# Mutating a minibinder against a YbaK domain protein

The target is the YbaK/aminoacyl-tRNA synthetase-associated domain-containing protein from Candidatus Woesearchaeota archaeon.

Target sequence: MAVLEDIRKLLDYNKVVYKCWTHPDCGTSEEGASVRGTPLMAGAKALVFRSEGAFAMLVISGDKQVDWSALRRVLRTKSLSLATPEEAFQITGCRIGSIPPFGNLFNIPVYVDKSLWRNEMIYFNAGRHDTSIGMNIDDWDRVVRPIRVSVAQG

Starting binder: QSEREEYREIVEYMIASARHNIGLNEAYLGNKEFPKGRRAEMRRWLKQNKQRLEAALAEYEREFG

Here is the predicted structure of the unmutated complex.
């Protein structure tokens, strides 16, 4: 609840036009695409990971898998793993599958795989499994200020 | 070359992001009109962001200084 309200406040303050709606629960990128009626590639999945004892977020298209070796190489780290569900919840207040791509609201750095720019509009769960937001990717970029990397398989 | 330049951009991003967030944290804490319930969180975030800035500046100097 509080996370969705924080997202709305951030977007409203920045004069961003967005769509927000409810739907049956979805927790995976495929389920999200189905319930939203949107392309799988337009889903923005947010992964919280730990690197060198610190947390960060990677945002990647729903049709892509993370190339973990590429991410280690780009960050020049040997220590990289997904956050546990408990760690992710402590950081974001969201359950796995509902974490929105707004690491700035949780005070963690945000990286984004640049293949997300295949899309004009991106879609994601907004802190709840039954609630989505859709917005222009360039507005998301301006608001979140992520660094672009190439870390998708294929 | 390409990998080194990509890493430089990441470290520069970390410096800029930490400075930006420190500014936001300090603005929040210095304005009595903002909700009091988030002040402890803002102090914690300010400390984290100062640590991030210090670490990123040290890394920049080590690698590119």

None of these binders has been made or tested, so all structures and binding outcomes are computed predictions.

## Candidate 1: Y7E and R52M

Binder Y7, in helix 1, rests against target R76, while R52, in helix 2, hydrogen-bonds to the backbone of target N107. Applying Y7E and R52M is predicted to yield a far looser binder.

No reliable binding arrangement emerges. Glutamate lacks the aromatic face and methionine cannot donate that hydrogen bond, so either loss could be responsible.

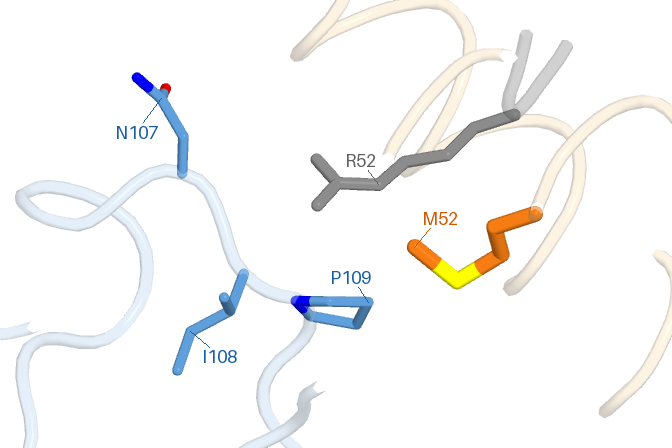
R52M near target N107, I108 and P109, with the old side chain gray, the new one orange and target residues blue. In every panel, a dashed line is a polar contact in that particular model; the description keeps to bonds found in a majority of the models.

## Candidate 2: E3D and Y7V

E3D shortens the binder's salt-bridge partner for target R73, and Y7V replaces the ring lying on target R76. This sequence is predicted to bind far more loosely than the starting design.

Its placement on the target is uncertain. Valine is short and a poor helix former, making it a plausible culprit, though its effect is not isolated.

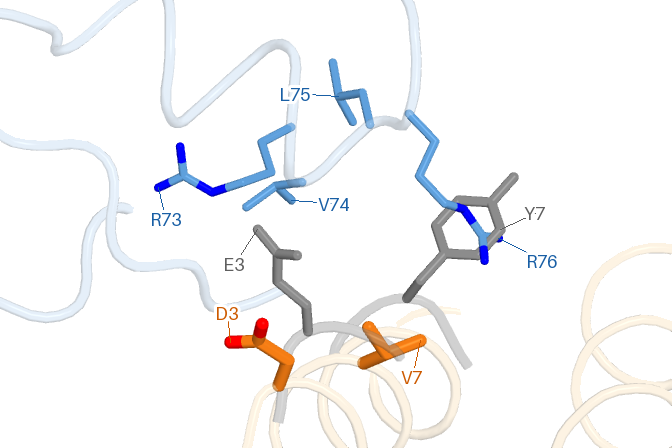
Y7V and E3D beside target R73, V74, L75 and R76.

## Candidate 3: E3D and W45D

E3D again shortens the acid facing target R73, while W45D replaces a helix 2 tryptophan packed against target F106 and N107. If both were made, binding would be expected to improve.

Binder D45 hydrogen-bonds to target N107, and D3 has no steady partner. The binder also shifts: its E9 pairs with target K114, I10 reaches target V149, and M14 leaves target P109. Binder Y13 meets target R148 but loses P146 and its bond to the R145 backbone. The new polar contact or the new seating may explain the gain. Both mutations are carried forward as the running best.

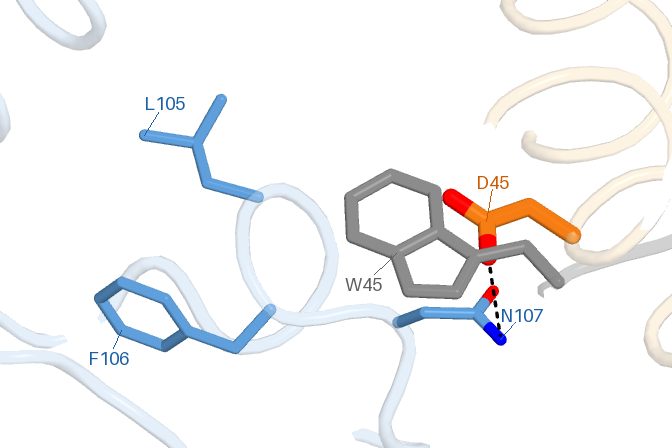
W45D beside target L105, F106 and N107.

## Candidate 4: Y7F and A16R

Y7F removes the hydroxyl from the ring against target R76, and A16R enlarges a helix 1 residue that only grazes target R145. The pair sharply weakens predicted affinity.

No dependable complex is found. An arginine near target R145 could bring crowding and charge repulsion, which seems a larger disturbance than losing the hydroxyl.

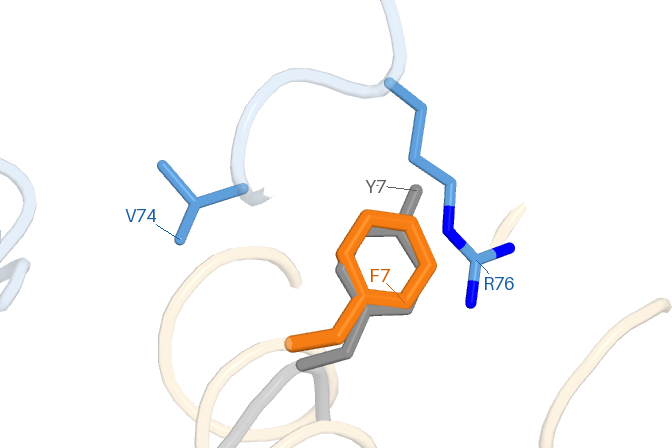
Y7F, overlaid on the earlier design's pose, with target V74 and R76.

## Candidate 5: L24M and G30A

In helix 1, binder L24 touches target L10, while G30 has no lasting contact. For L24M with G30A, the computed call is far worse.

The binder has no well-defined placement. Flexible methionine may fit the hydrophobic spot less well, or alanine may disturb a backbone shape that glycine allows.

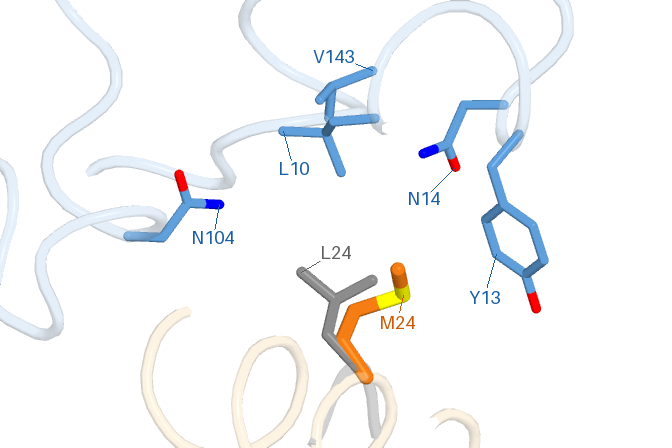
L24M, overlaid on the earlier design's pose, with target L10, Y13, N14, N104 and V143.

## Candidate 6: Y7R and D45M

Binder Y7 lies against target R76, and D45 hydrogen-bonds to target N107. Y7R and D45M, applied to the running best, yield a looser binder in the prediction.

Binder R7 bonds to the backbone of target V74 but puts positive charge beside target R76, which loses its salt bridge to binder E63. M45 still touches target N107, without the hydrogen bond. Repulsion and the missing polar contacts could each contribute.

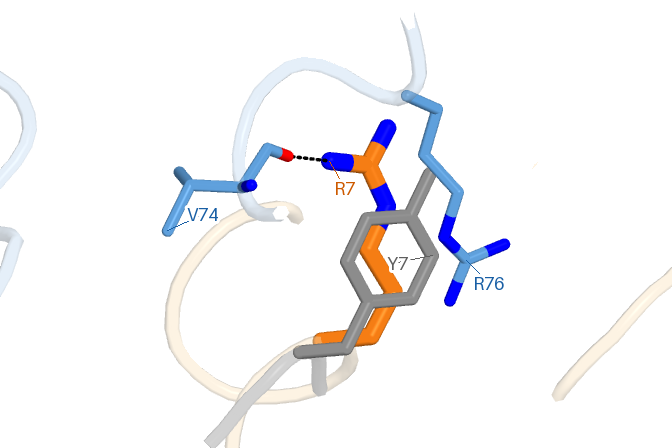
Y7R beside target V74 and R76.

## Candidate 7: R8Q and E63Q

Binder R8, in helix 1, has no steady target partner, while E63, in helix 2, forms a salt bridge with target R76. The sequence containing R8Q and E63Q is modelled as binding far more loosely.

There is no trustworthy complex to explain why. The salt bridge is the visible loss, but R8 might matter within the binder itself, so the blame cannot be pinned on E63Q.

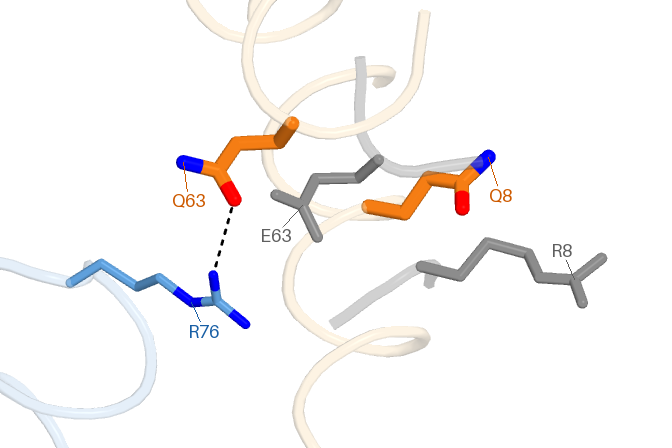
E63Q and R8Q, shown with target R76.

## Candidate 8: Y28W and R52I

Binder Y28, in helix 1, just brushes target L10. Binder R52 bonds to the target's N107 backbone and leans on its P109. If Y28W and R52I were made, binding would be expected to suffer badly.

No convincing placement results. Like methionine earlier, isoleucine cannot replace arginine's hydrogen bond, which suggests that bond matters, although the bulkier tryptophan may also hurt.

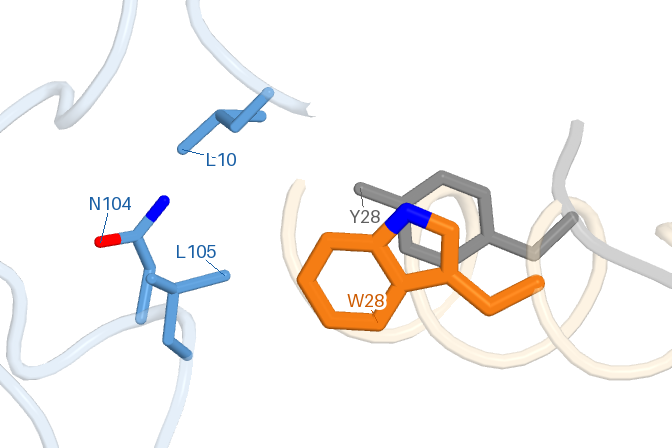
Y28W near target L10, N104 and L105.

## Candidate 9: E54A and E63L

These mutations remove two acids from binder helix 2: E54, with no regular target contact, and E63, paired with target R76. Together they greatly weaken predicted affinity.

The bound arrangement is unresolved, so contacts offer little explanation. Losing two negative charges might suit this arginine-rich target surface poorly.

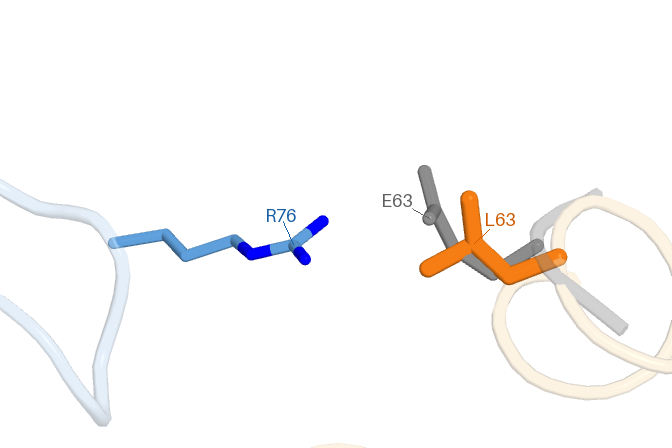
E63L, overlaid on the earlier design's pose, with target R76.

## Candidate 10: Y13G and E63Q

Y13G removes the helix 1 side chain lying across target I147 and R148, and E63Q neutralizes the partner of target R76. The computed call is far better.

Binder G13 only skims target I147, and Q63 hardly meets target R76, but binder N21 gains a hydrogen bond to target N104. Removing the bulky ring may let helix 1 settle more favorably, outweighing glycine's usual cost in a helix. E63Q also appeared in a losing pair, which points toward Y13G without proving it. Both mutations join E3D and W45D in the running best.

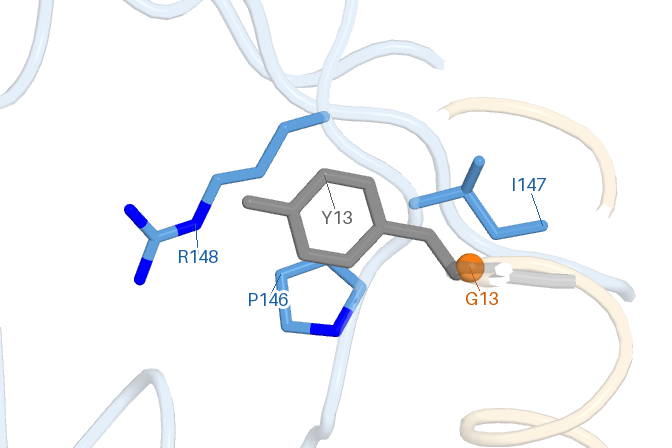
Y13G beside target P146, I147 and R148.

## Candidate 11: E6R and D45E

Binder E6, in helix 1, forms a salt bridge with target R73, and D45 hydrogen-bonds to target N107. Applying E6R and D45E is predicted to yield a far looser binder.

The binder cannot be placed with confidence. Reversing the charge beside target R73 probably turns attraction into repulsion, though the longer acid at position 45 could contribute.

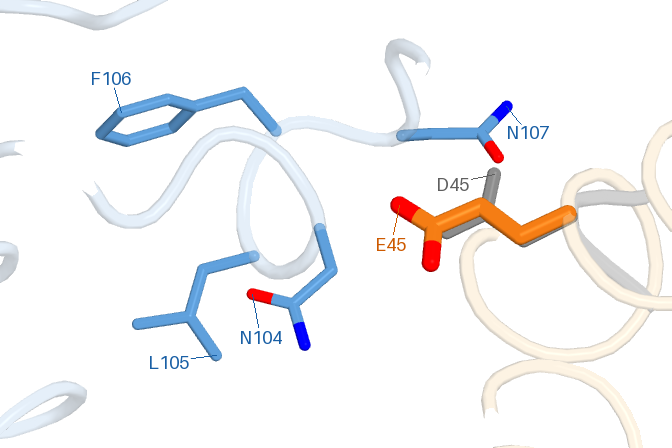
D45E, overlaid on the earlier design's pose, with target N104, L105, F106 and N107.

## Candidate 12: I10L and Q63T

Binder I10, in helix 1, nestles against target V74 and V149, while Q63 sits at the edge of target R76. The sequence containing I10L and Q63T is predicted to bind about as tightly as the running best, which stays unchanged.

Binder L10 keeps target V74 and trades V149 for Y111, and T63 makes no steady contact. A similarly sized aliphatic residue apparently serves as well at position 10.

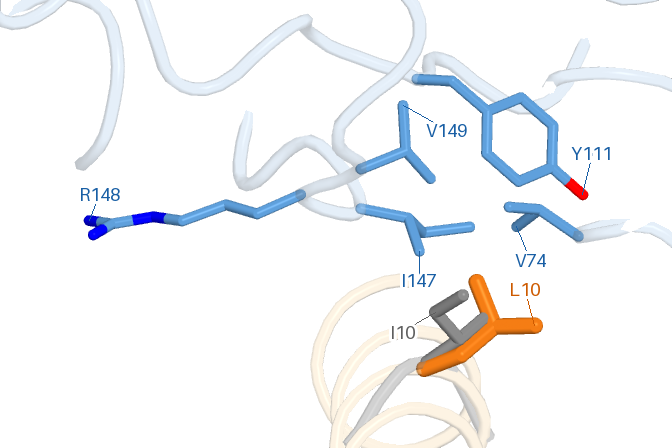
I10L among target V74, Y111, I147, R148 and V149.

## Candidate 13: I10Y and Q63Y

Tyrosine now replaces both binder I10, against target V74 and V149, and Q63, in slight contact with target R76. With these mutations, binding would be expected to be severely compromised.

No credible complex emerges. A large ring with a polar tip may not fit where isoleucine and leucine do, although Q63Y cannot be cleared.

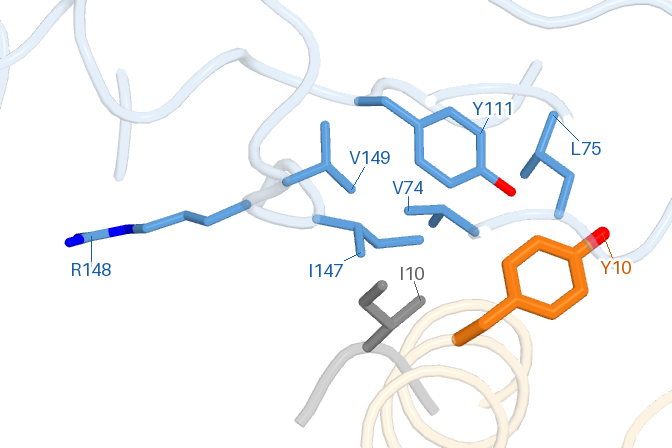
I10Y among target V74, L75, Y111, I147, R148 and V149.

## Candidate 14: E6A and Y28Q

E6A removes an acid paired with target R73, and Y28Q replaces the ring that lightly touches target L10. This pair weakens predicted affinity by a wide margin.

Neither new residue holds a target contact. Binder D3, which pairs with target R73 in the running best, loses that bridge too. Binder N21 lets go of target N104, while N49 gains a bond to target N107. Both replacements of E6 accompany large losses, suggesting that its charge helps anchor helix 1.

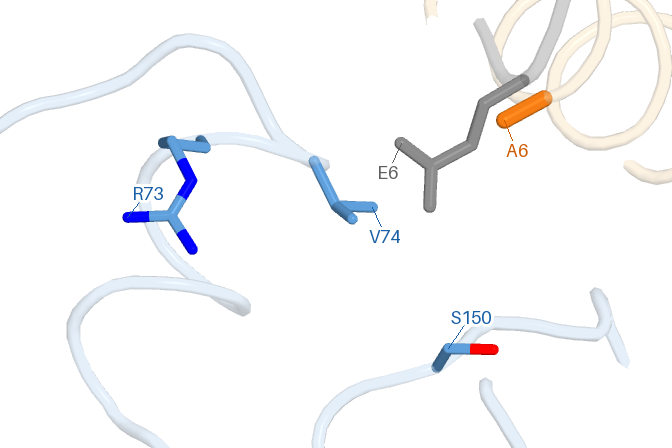
E6A near target R73, V74 and S150.

## Candidate 15: M14W and S17E

In helix 1, binder M14 packs against target Y111 and I147, while S17 touches target I147 and bonds to the R145 backbone. For M14W with S17E, the computed call is far worse.

Binder W14 hydrogen-bonds to target Y111, E17 reaches target P109 and bonds to the V110 backbone, and N49 bonds to target N107. However, the serine's bond is gone, as is the one from binder N21 to target N104. The larger side chains may push the helix from its preferred seat despite their new contacts.

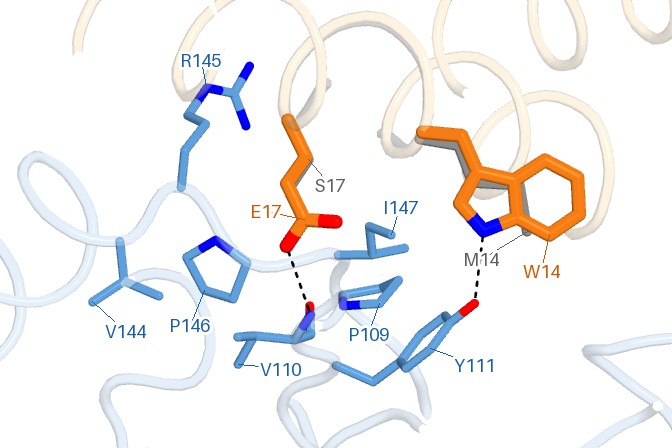
S17E and M14W near target P109, V110, Y111, R145 and I147.

## Candidate 16: Y7F and D45S

Binder Y7 rests on target R76, and D45 hydrogen-bonds to target N107. Y7F and D45S yield a binder predicted to be equivalent to the running best, and are not carried forward.

F7 preserves the packing and S45 the hydrogen bond. The ring at position 7 and a small polar group at 45 therefore seem sufficient. This also casts more suspicion on A16R in candidate 4, although the background differed there.

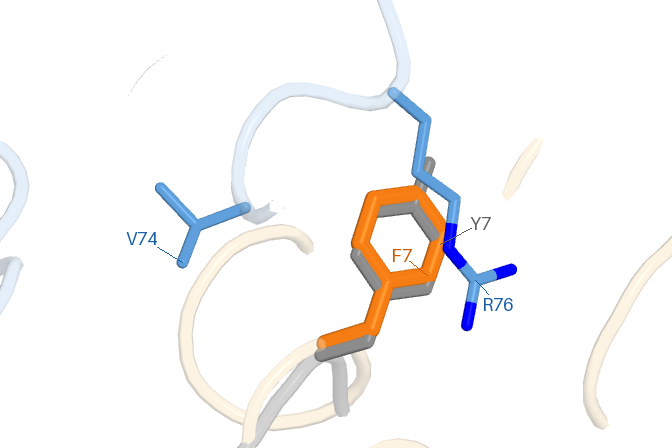
Y7F beside target V74 and R76.

## The overall best design

Candidate 10, carrying E3D, Y13G, W45D and E63Q, is the overall best. It is predicted to bind far better than the starting design, with a confidently modelled interface.

Final sequence: QSDREEYREIVEGMIASARHNIGLNEAYLGNKEFPKGRRAEMRRDLKQNKQRLEAALAEYERQFG

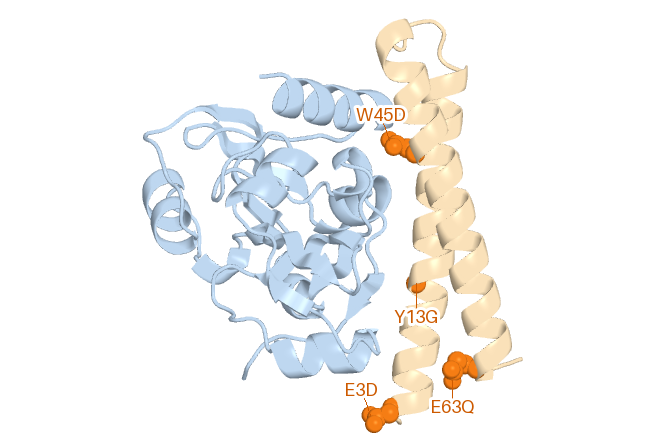
The whole final complex, with the target pale blue, the binder pale orange and side chains that differ from the start as orange spheres.

## What this target wants from a binder

Because the mutations come in pairs, preferences at single positions are inferences. Along binder helix 1, the predictions favor acids facing target R73 (binder D3 and especially E6) and target K114 (binder E9). They also favor tyrosine or phenylalanine at position 7 against target R76, and isoleucine or leucine at 10 against target V74.

In the middle of that helix, the favored design has glycine at 13, M14 against target Y111 and I147, and a small S17 bonding to the target's R145 backbone. Further along, binder H20 bonds to the target's V143 backbone, N21 bonds to target N104, and L24 covers target L10.

On helix 2, the predictions favor hydrogen-bonding side chains around target N107: aspartate or serine at binder position 45, with Q48 and R52. Binder R38 adds a salt bridge to target D6, whereas the bridge from position 63 appears dispensable in the final design.

The predictions argue against positive charge at binder positions 6, 7 and 16, near target arginines, against extra bulk at 10, 13, 14 and 17, and against hydrophobic residues at 45 and 52.